Nanobody mutations at the interface with Adeg_2129

The target is the bacterial nucleoid-associated protein Adeg_2129.

Target sequence: MDWGKMMRQVQKLQSELAKLQEELGNRTTEATAGGGMVKAVVNGRQELVSLEIKPEAVDPEEVELLQDMILAAVNEALRQAREMVAQEMGRLTGGLGIPGLV

Starting nanobody, numbered sequentially along the chain: QWQLVESGGGLVQAGGSLRLSCTASGFTISTYLPGWYRQTAGNEREWVALINSRGSTAYADSVKGRFTISRDNAKNTVYLQMNSLKPEDTAVYYCTAEPVSGDADRPIYWGQGTPVTVSS

Co-folded model of the target and the binder:
């Protein structure tokens, strides 16, 4: 095994992973709850980007239901973002054939 | 093993009633946000109703006043009472349970669907 060649390959992978992480941090996922009454959009950095609530979801006597819909939509969007990042990082590492890297 | 099982679908004439049941096994449905969706052939699934752990409910405009969602936590079961049925209510009805907390990577659980046909 040529260790110099291995080191150059690892450094190239690190550079490509950093670029992908930056791009995925800006990429968004979205989810809804309550039939679309609440829509949450998050990014690959696990930040909430936007939250849309339809007027028919807003009832002062049913605030707890709205809270549950918001939690459901936000947490599902965050779950999808984690899957997106893991999947895209896996594509890069699987394409380079380096075991244990994701 | 996690599952939702719907029952109570069938053929009914317009103006009639059906009661759908959805029983959860392998998890406690009241710790989720359970609901009902429906799907007609060639279309996306349409939300129908949901109920939270405190009994608060919401309905799609197309079913308000005709459908009632309820639950029996002792039976781990959610119901959809469908009254004054119309031919446009013809669909496959799916029970769902949406996770509310951020615990673990849990997907939305879906039942297998129970077909409802409303004849004119």

All structures and outcomes here are computed predictions, judged at the interface, and none has been measured.

Round 1. Binder Ala58 in CDR2 only grazes target Met37 and Leu65, and binder Pro99 in CDR3 brushes target Ala72. What does A58K/P99A do?

Result: Predicted binding is improved, and this becomes the running best. Lys58 lies against target Met37, Ala57 and Leu65 and hydrogen-bonds to the Glu56 backbone, while Ala99 stays marginal. Binder Glu98 gains a bond to the target Gly34 backbone, though binder Asp105 loses its salt bridge to target Arg82. Lysine's reach may help, but neither mutation is tested alone.

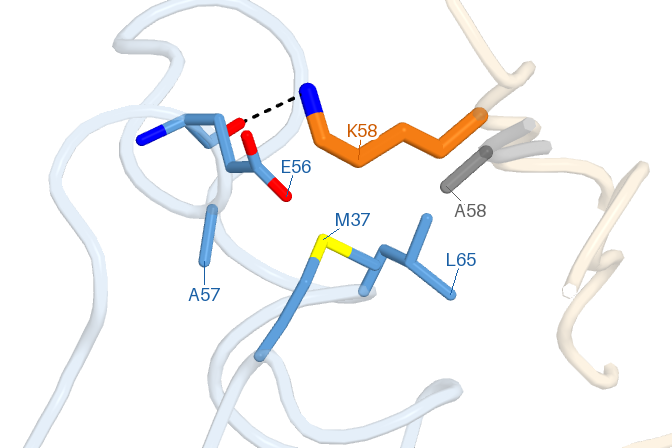
A58K near target Met37, Glu56, Ala57 and Leu65, with the old side chain gray, the new one orange and target residues blue. The close-ups each come from a single predicted structure, whose polar contacts are dashed; the discussion ignores those that don't recur across predictions.

Round 2. Binder Arg54 in CDR2 forms a salt bridge with target Glu64. How does R54A fare?

Result: Predicted binding is essentially unchanged, and the running best keeps Arg54. Alanine makes no lasting contact, so the salt bridge seems dispensable.

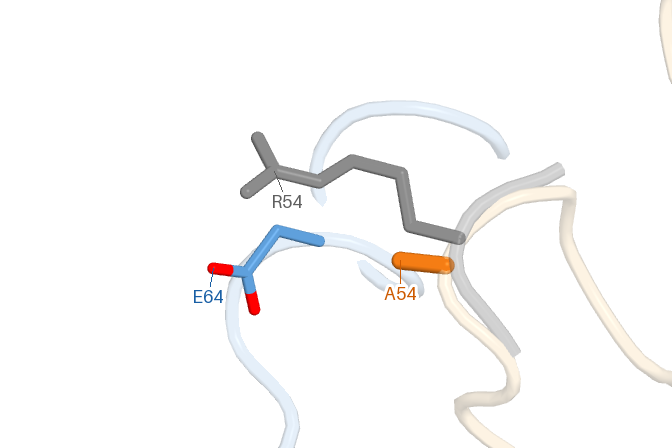
R54A beside target Glu64.

Round 3. Binder Lys58 contacts target Met37, Glu56, Ala57 and Leu65, while binder Ser101 in CDR3 skims target Asn75. What follows from K58Y/S101L?

Result: The variant is a far poorer predicted binder, with no reliable placement on the target. Losing lysine's hydrogen bond or adding bulk at either site could be responsible.

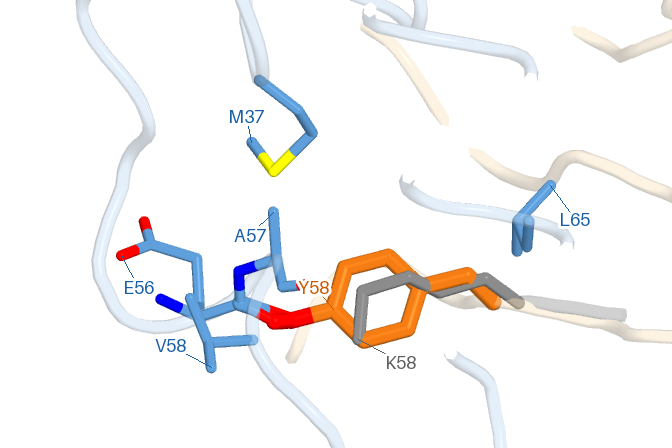
K58Y with target Met37, Glu56, Ala57 and Leu65.

Round 4. Binder Leu33 in CDR1 rests on target Met69, and binder Ser53 in CDR2 just reaches target Asp68. What about L33K/S53F?

Result: Predicted binding is greatly reduced, and the model cannot settle on a complex. A charge beside methionine may be costly, or the phenyl ring may not fit.

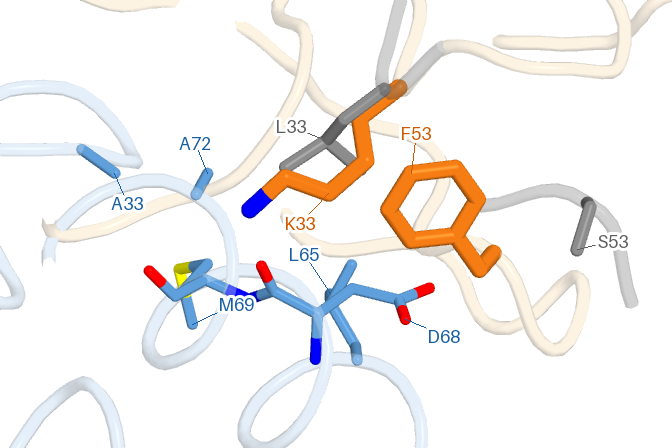
L33K/S53F laid onto the earlier design's pose, near target Asp68 and Met69.

Round 5. In CDR3, binder Glu98 touches target Ala33 and bonds to the Gly34 backbone, and binder Pro107 meets target Glu76. What does E98T/P107F change?

Result: Predicted binding is about the same, so the running best stands. Thr98 gives up both contacts, while Phe107 covers target Ala72 as well as Glu76. A loss and a gain may cancel.

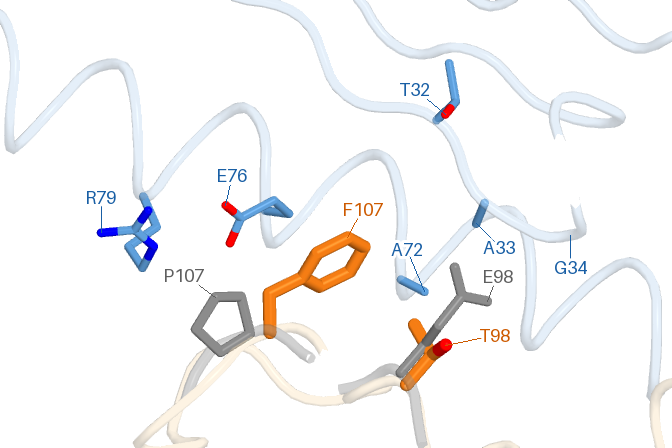
E98T/P107F with target Ala33, Gly34, Ala72 and Glu76.

Round 6. Binder Leu33 sits against target Met69. What happens when L33I swaps it for its isomer?

Result: This is a better predicted binder and the new running best. Ile33 touches both target Asp68 and Met69. Binder Ser56 gains contact with target Glu64 and a bond to the Leu65 backbone, and the backbone of binder Thr57 bonds to target Glu62. Branching nearer the main chain may let neighboring CDR2 sit more closely.

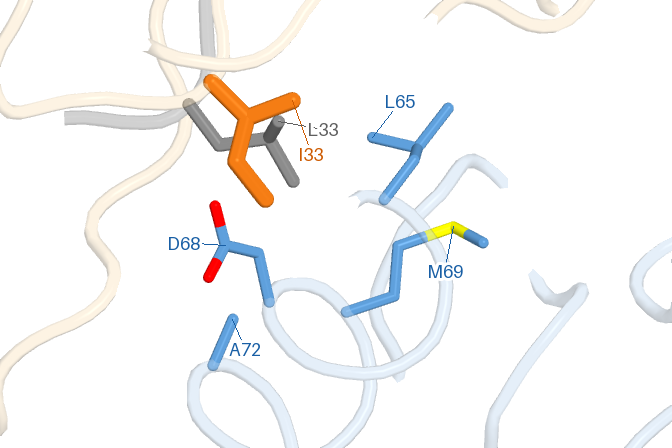
L33I among target Leu65, Asp68, Met69 and Ala72.

Round 7. Binder Glu98 engages target Ala33 and Gly34, and binder Ser101 lightly touches target Asn75. How does E98F/S101N compare?

Result: By the model, it is far less likely to bind, and no dependable pose emerges. Phenylalanine cannot make glutamate's hydrogen bond, though Asn101 may also contribute.

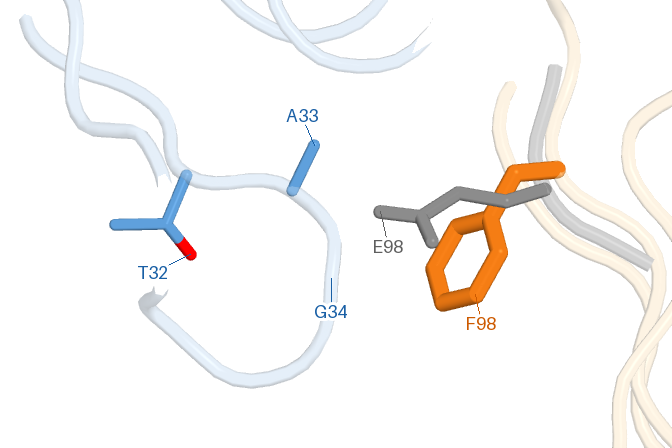
E98F beside target Thr32, Ala33 and Gly34.

Round 8. Binder Thr57 in CDR2 bonds through its backbone to target Glu62, and binder Ser101 grazes target Asn75. What comes of trimming both with T57S/S101G?

Result: Predicted binding is reduced. Both contacts persist, but binder Ser56 no longer rests on target Glu64. The smaller residues may leave the loops more flexible.

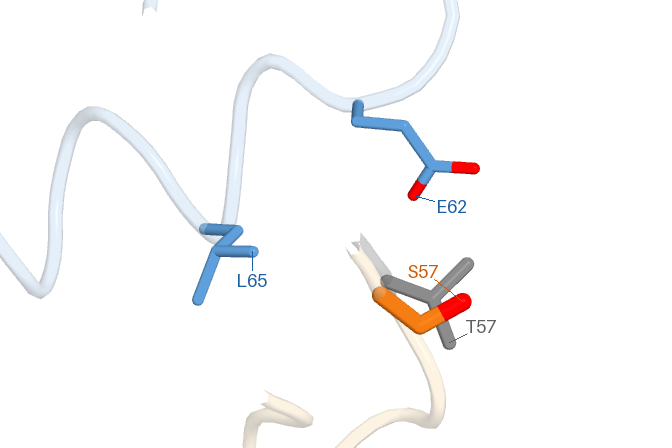
T57S near target Glu62 and Leu65.

Round 9. Binder Leu50 in CDR2 lies against target Gly34 and Leu65, and binder Gly102 in CDR3 skims target Asn75, Arg79 and Arg82. What does L50I/G102L do?

Result: It gives a much poorer predicted binder. Leu102 presses against those same residues, and Ile50 trades target Gly34 for Met69. Binder Asn52 and Ser56 lose bonds to the backbone of target Glu64 and Leu65, suggesting that the new packing displaces CDR2.

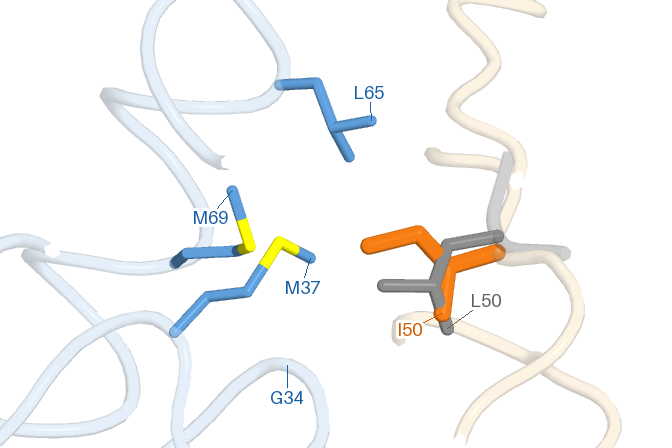
L50I with target Gly34, Met37, Leu65 and Met69.

Round 10. With binder Glu98 on target Ala33 and Gly34, and binder Ser101 just reaching target Asn75, what is the effect of E98L/S101Y?

Result: Predicted binding is sharply reduced. The complex is too uncertain for its contacts to explain why.

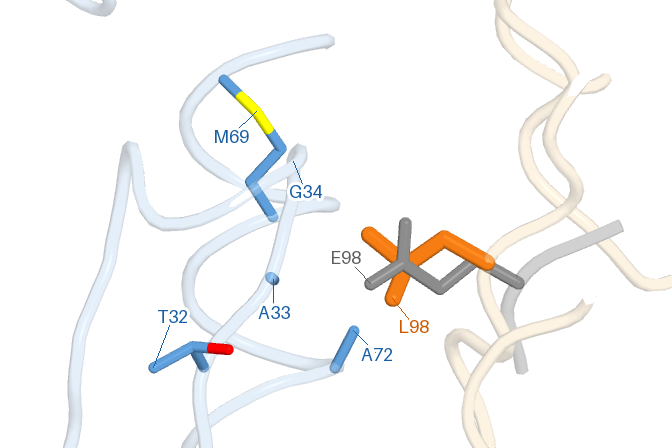
E98L near target Ala33, Gly34, Met69 and Ala72.

Round 11. Binder Ile33 contacts target Asp68 and Met69. How does an aromatic ring, I33Y, fare here?

Result: The model makes this variant less likely to bind. Tyr33 adds contact with target Ala72, but binder Asn52 loses its hold on target Glu64 and Leu65, and binder Ser56 also leaves Glu64. The ring may be too large to let CDR2 stay close.

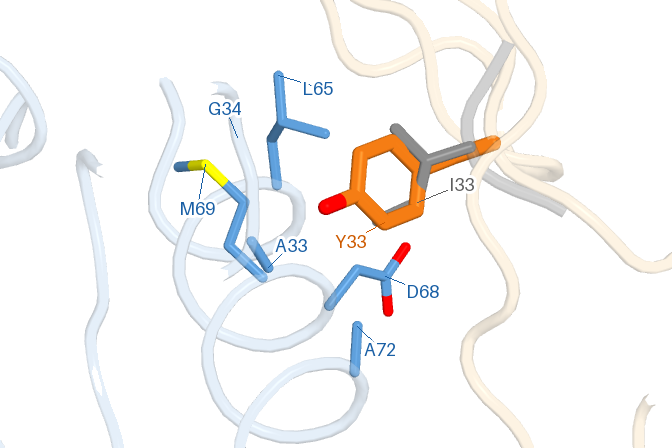
I33Y among target Leu65, Asp68, Met69 and Ala72.

Round 12. Binder Ile33 meets target Asp68 and Met69, while binder Val100 in CDR3 rests on target Asp68 and Leu71 and bonds through its backbone to Asn75. What about I33L/V100A?

Result: Predicted binding is greatly reduced. Leu33 keeps both partners, but Ala100 makes only faint contacts and loses the bond, and CDR2 loses contacts too. Undoing round 6 probably explains part of the drop, and thinner packing at position 100 may add to it.

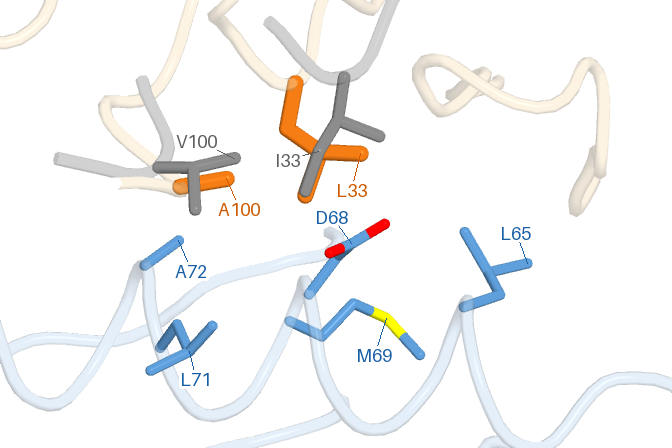
I33L/V100A with target Asp68, Met69, Leu71 and Ala72.

Round 13. Binder Ser56 in CDR2 hydrogen-bonds to target Glu62 and the Leu65 backbone and touches Glu64. What does S56A change?

Result: The variant is a poorer predicted binder. Ala56 merely brushes target Leu65, and binder Asn52 and Thr57 each lose a hydrogen bond. Only a hydroxyl is removed, so that group appears to organize this patch.

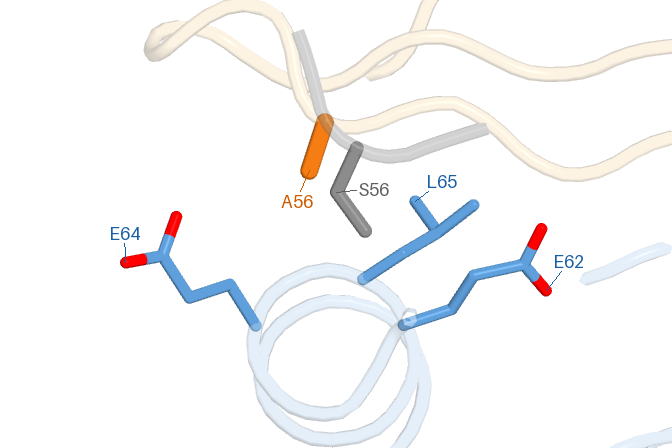
S56A beside target Glu62, Glu64 and Leu65.

Round 14. Binder Ser56 sits by the acidic target Glu62 and Glu64, and binder Glu98 bonds to target Gly34. How does S56R/E98T do?

Result: It is far less likely to bind, by the model, which finds no convincing arrangement. Since Thr98 is tolerated alongside Phe107 in round 5, arginine's bulk is the likelier cause, despite its complementary charge.

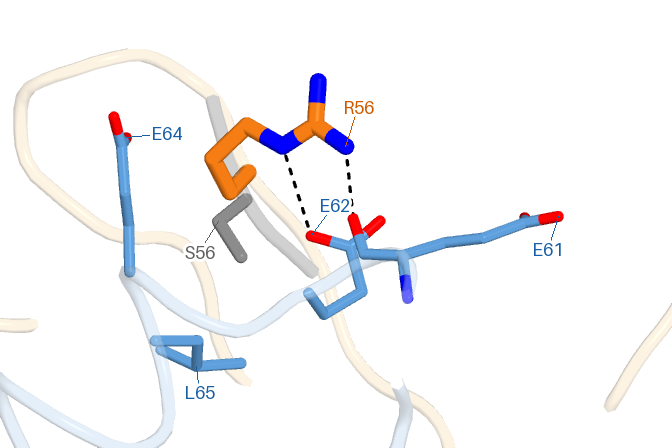
S56R near target Glu61, Glu62, Glu64 and Leu65.

Round 15. Binder Glu98 contacts target Ala33 and Gly34, and binder Val100 contacts target Asp68, Leu71 and Asn75. What follows from E98T/V100T?

Result: Predicted binding is reduced by a wide margin. Thr100 loses target Leu71, Thr98 loses both partners, and binder Ser56 loosens its grip. A hydroxyl may suit the leucine less than valine's methyl does, though the two mutations are not separated.

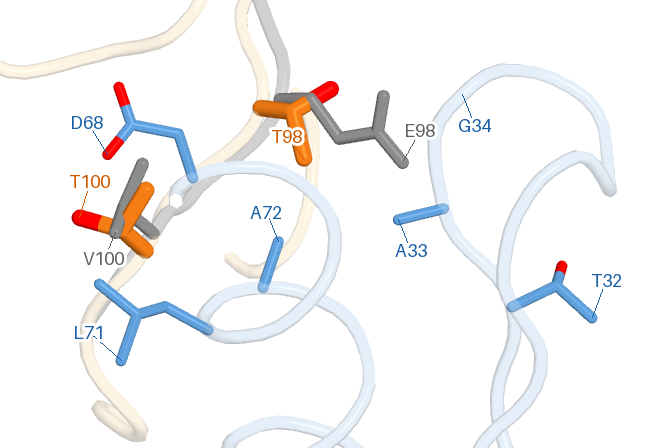
E98T/V100T with target Ala33, Gly34, Asp68 and Leu71.

Round 16. Binder Glu98 reaches the target Gly34 backbone, and binder Ser101 lies at the edge of target Asn75. What does E98D/S101F bring?

Result: This is a far poorer predicted binder, lacking a trustworthy pose. The shorter acid, the large ring or both could be the cause.

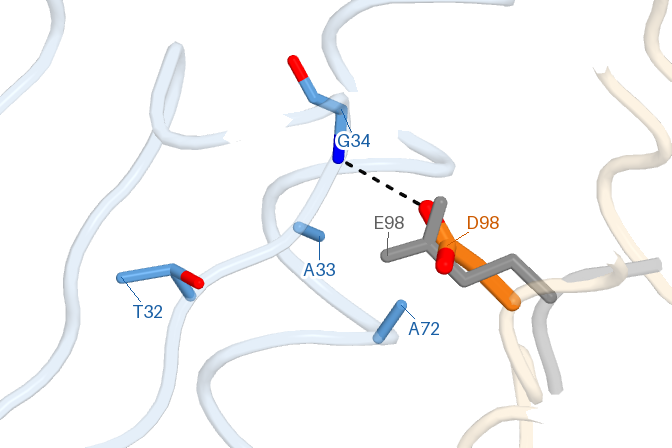
E98D near target Thr32, Ala33, Gly34 and Ala72.

Round 17. Binder Pro34 in CDR1 and Asp103 in CDR3 make no consistent contact with the target. What happens with P34L/D103S?

Result: Predicted binding is greatly improved, making this the running best. Neither new residue has a lasting target contact, and the one gain, binder Asn52 settling against target Asp68, hardly explains so large an effect. Replacing proline may relax the backbone beside binder Ile33, or shedding a negative charge may suit the acidic site.

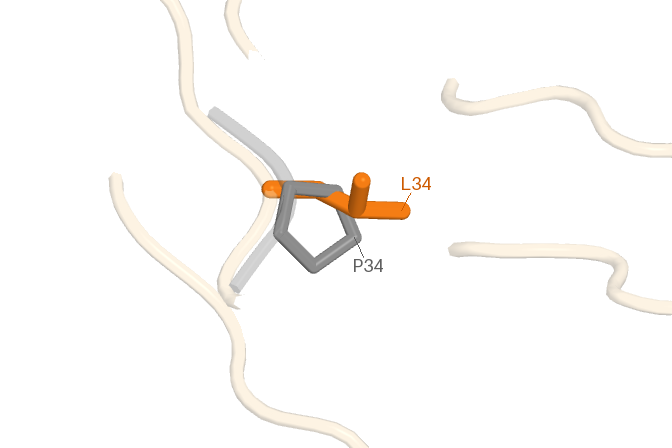
P34L, with no target residue close enough to draw.

Round 18. Binder Ser56 bonds to target Glu62 and Leu65, and binder Glu98 meets target Ala33 and Gly34. How does S56R/E98D compare?

Result: Predicted binding is strongly reduced. Arg56 forms a salt bridge with target Glu62 and bonds to the Glu61 backbone, and Asp98 keeps only the bond to target Gly34. Binder Asn52 loses contacts with target Glu64, Leu65 and Asp68, so arginine may be wedging CDR2 away.

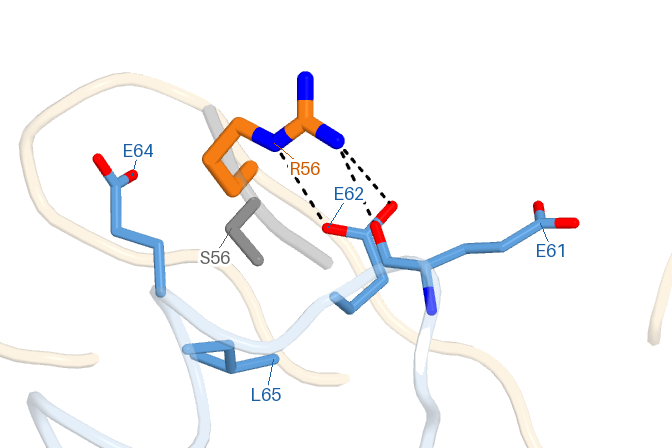
S56R among target Glu61, Glu62, Glu64 and Leu65.

The best design overall comes from round 17. It carries L33I/P34L/A58K/P99A/D103S and is a far better predicted binder than the start.

Final sequence: QWQLVESGGGLVQAGGSLRLSCTASGFTISTYILGWYRQTAGNEREWVALINSRGSTKYADSVKGRFTISRDNAKNTVYLQMNSLKPEDTAVYYCTAEAVSGSADRPIYWGQGTPVTVSS

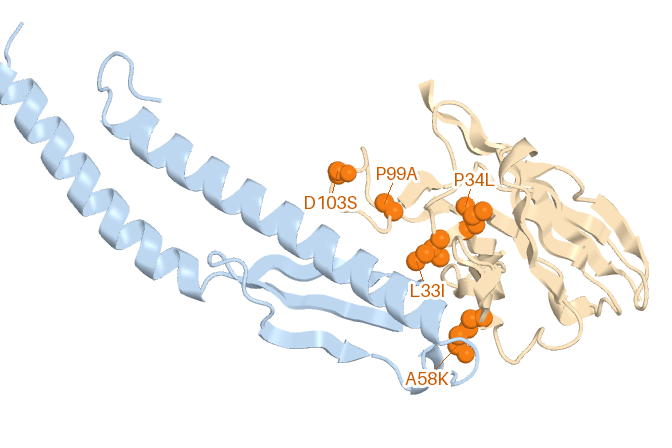
The final complex, with the target pale blue, the binder pale orange and side chains that differ from the start as orange spheres.

The predictions favor a binder that fits closely along the target's acidic stretch from Glu62 to Glu76. In the binder's CDR2, that means a small hydroxyl at position 56, supported by hydrogen bonds from Asn52 and the Thr57 backbone, with Lys58 reaching the target Glu56 backbone. Compact, branched hydrophobic residues suit the helix, with binder Ile33 on target Asp68 and Met69 and binder Val100 on target Leu71. Binder Tyr37, Trp47, Leu50 and Glu98 cover the target segment from Ala33 to Met37. Binder Leu34 and Ser103 are favored as a pair without direct contact, while the Arg54 salt bridge appears optional.

On the binder, the predictions disfavor tyrosine at 33 and alanine at 56. Evidence from paired mutations also argues against arginine at 56, a smaller or polar residue at 100, and replacing Ser101. Added contacts do not improve predicted binding when they come at the cost of CDR2's hydrogen bonds to the target backbone.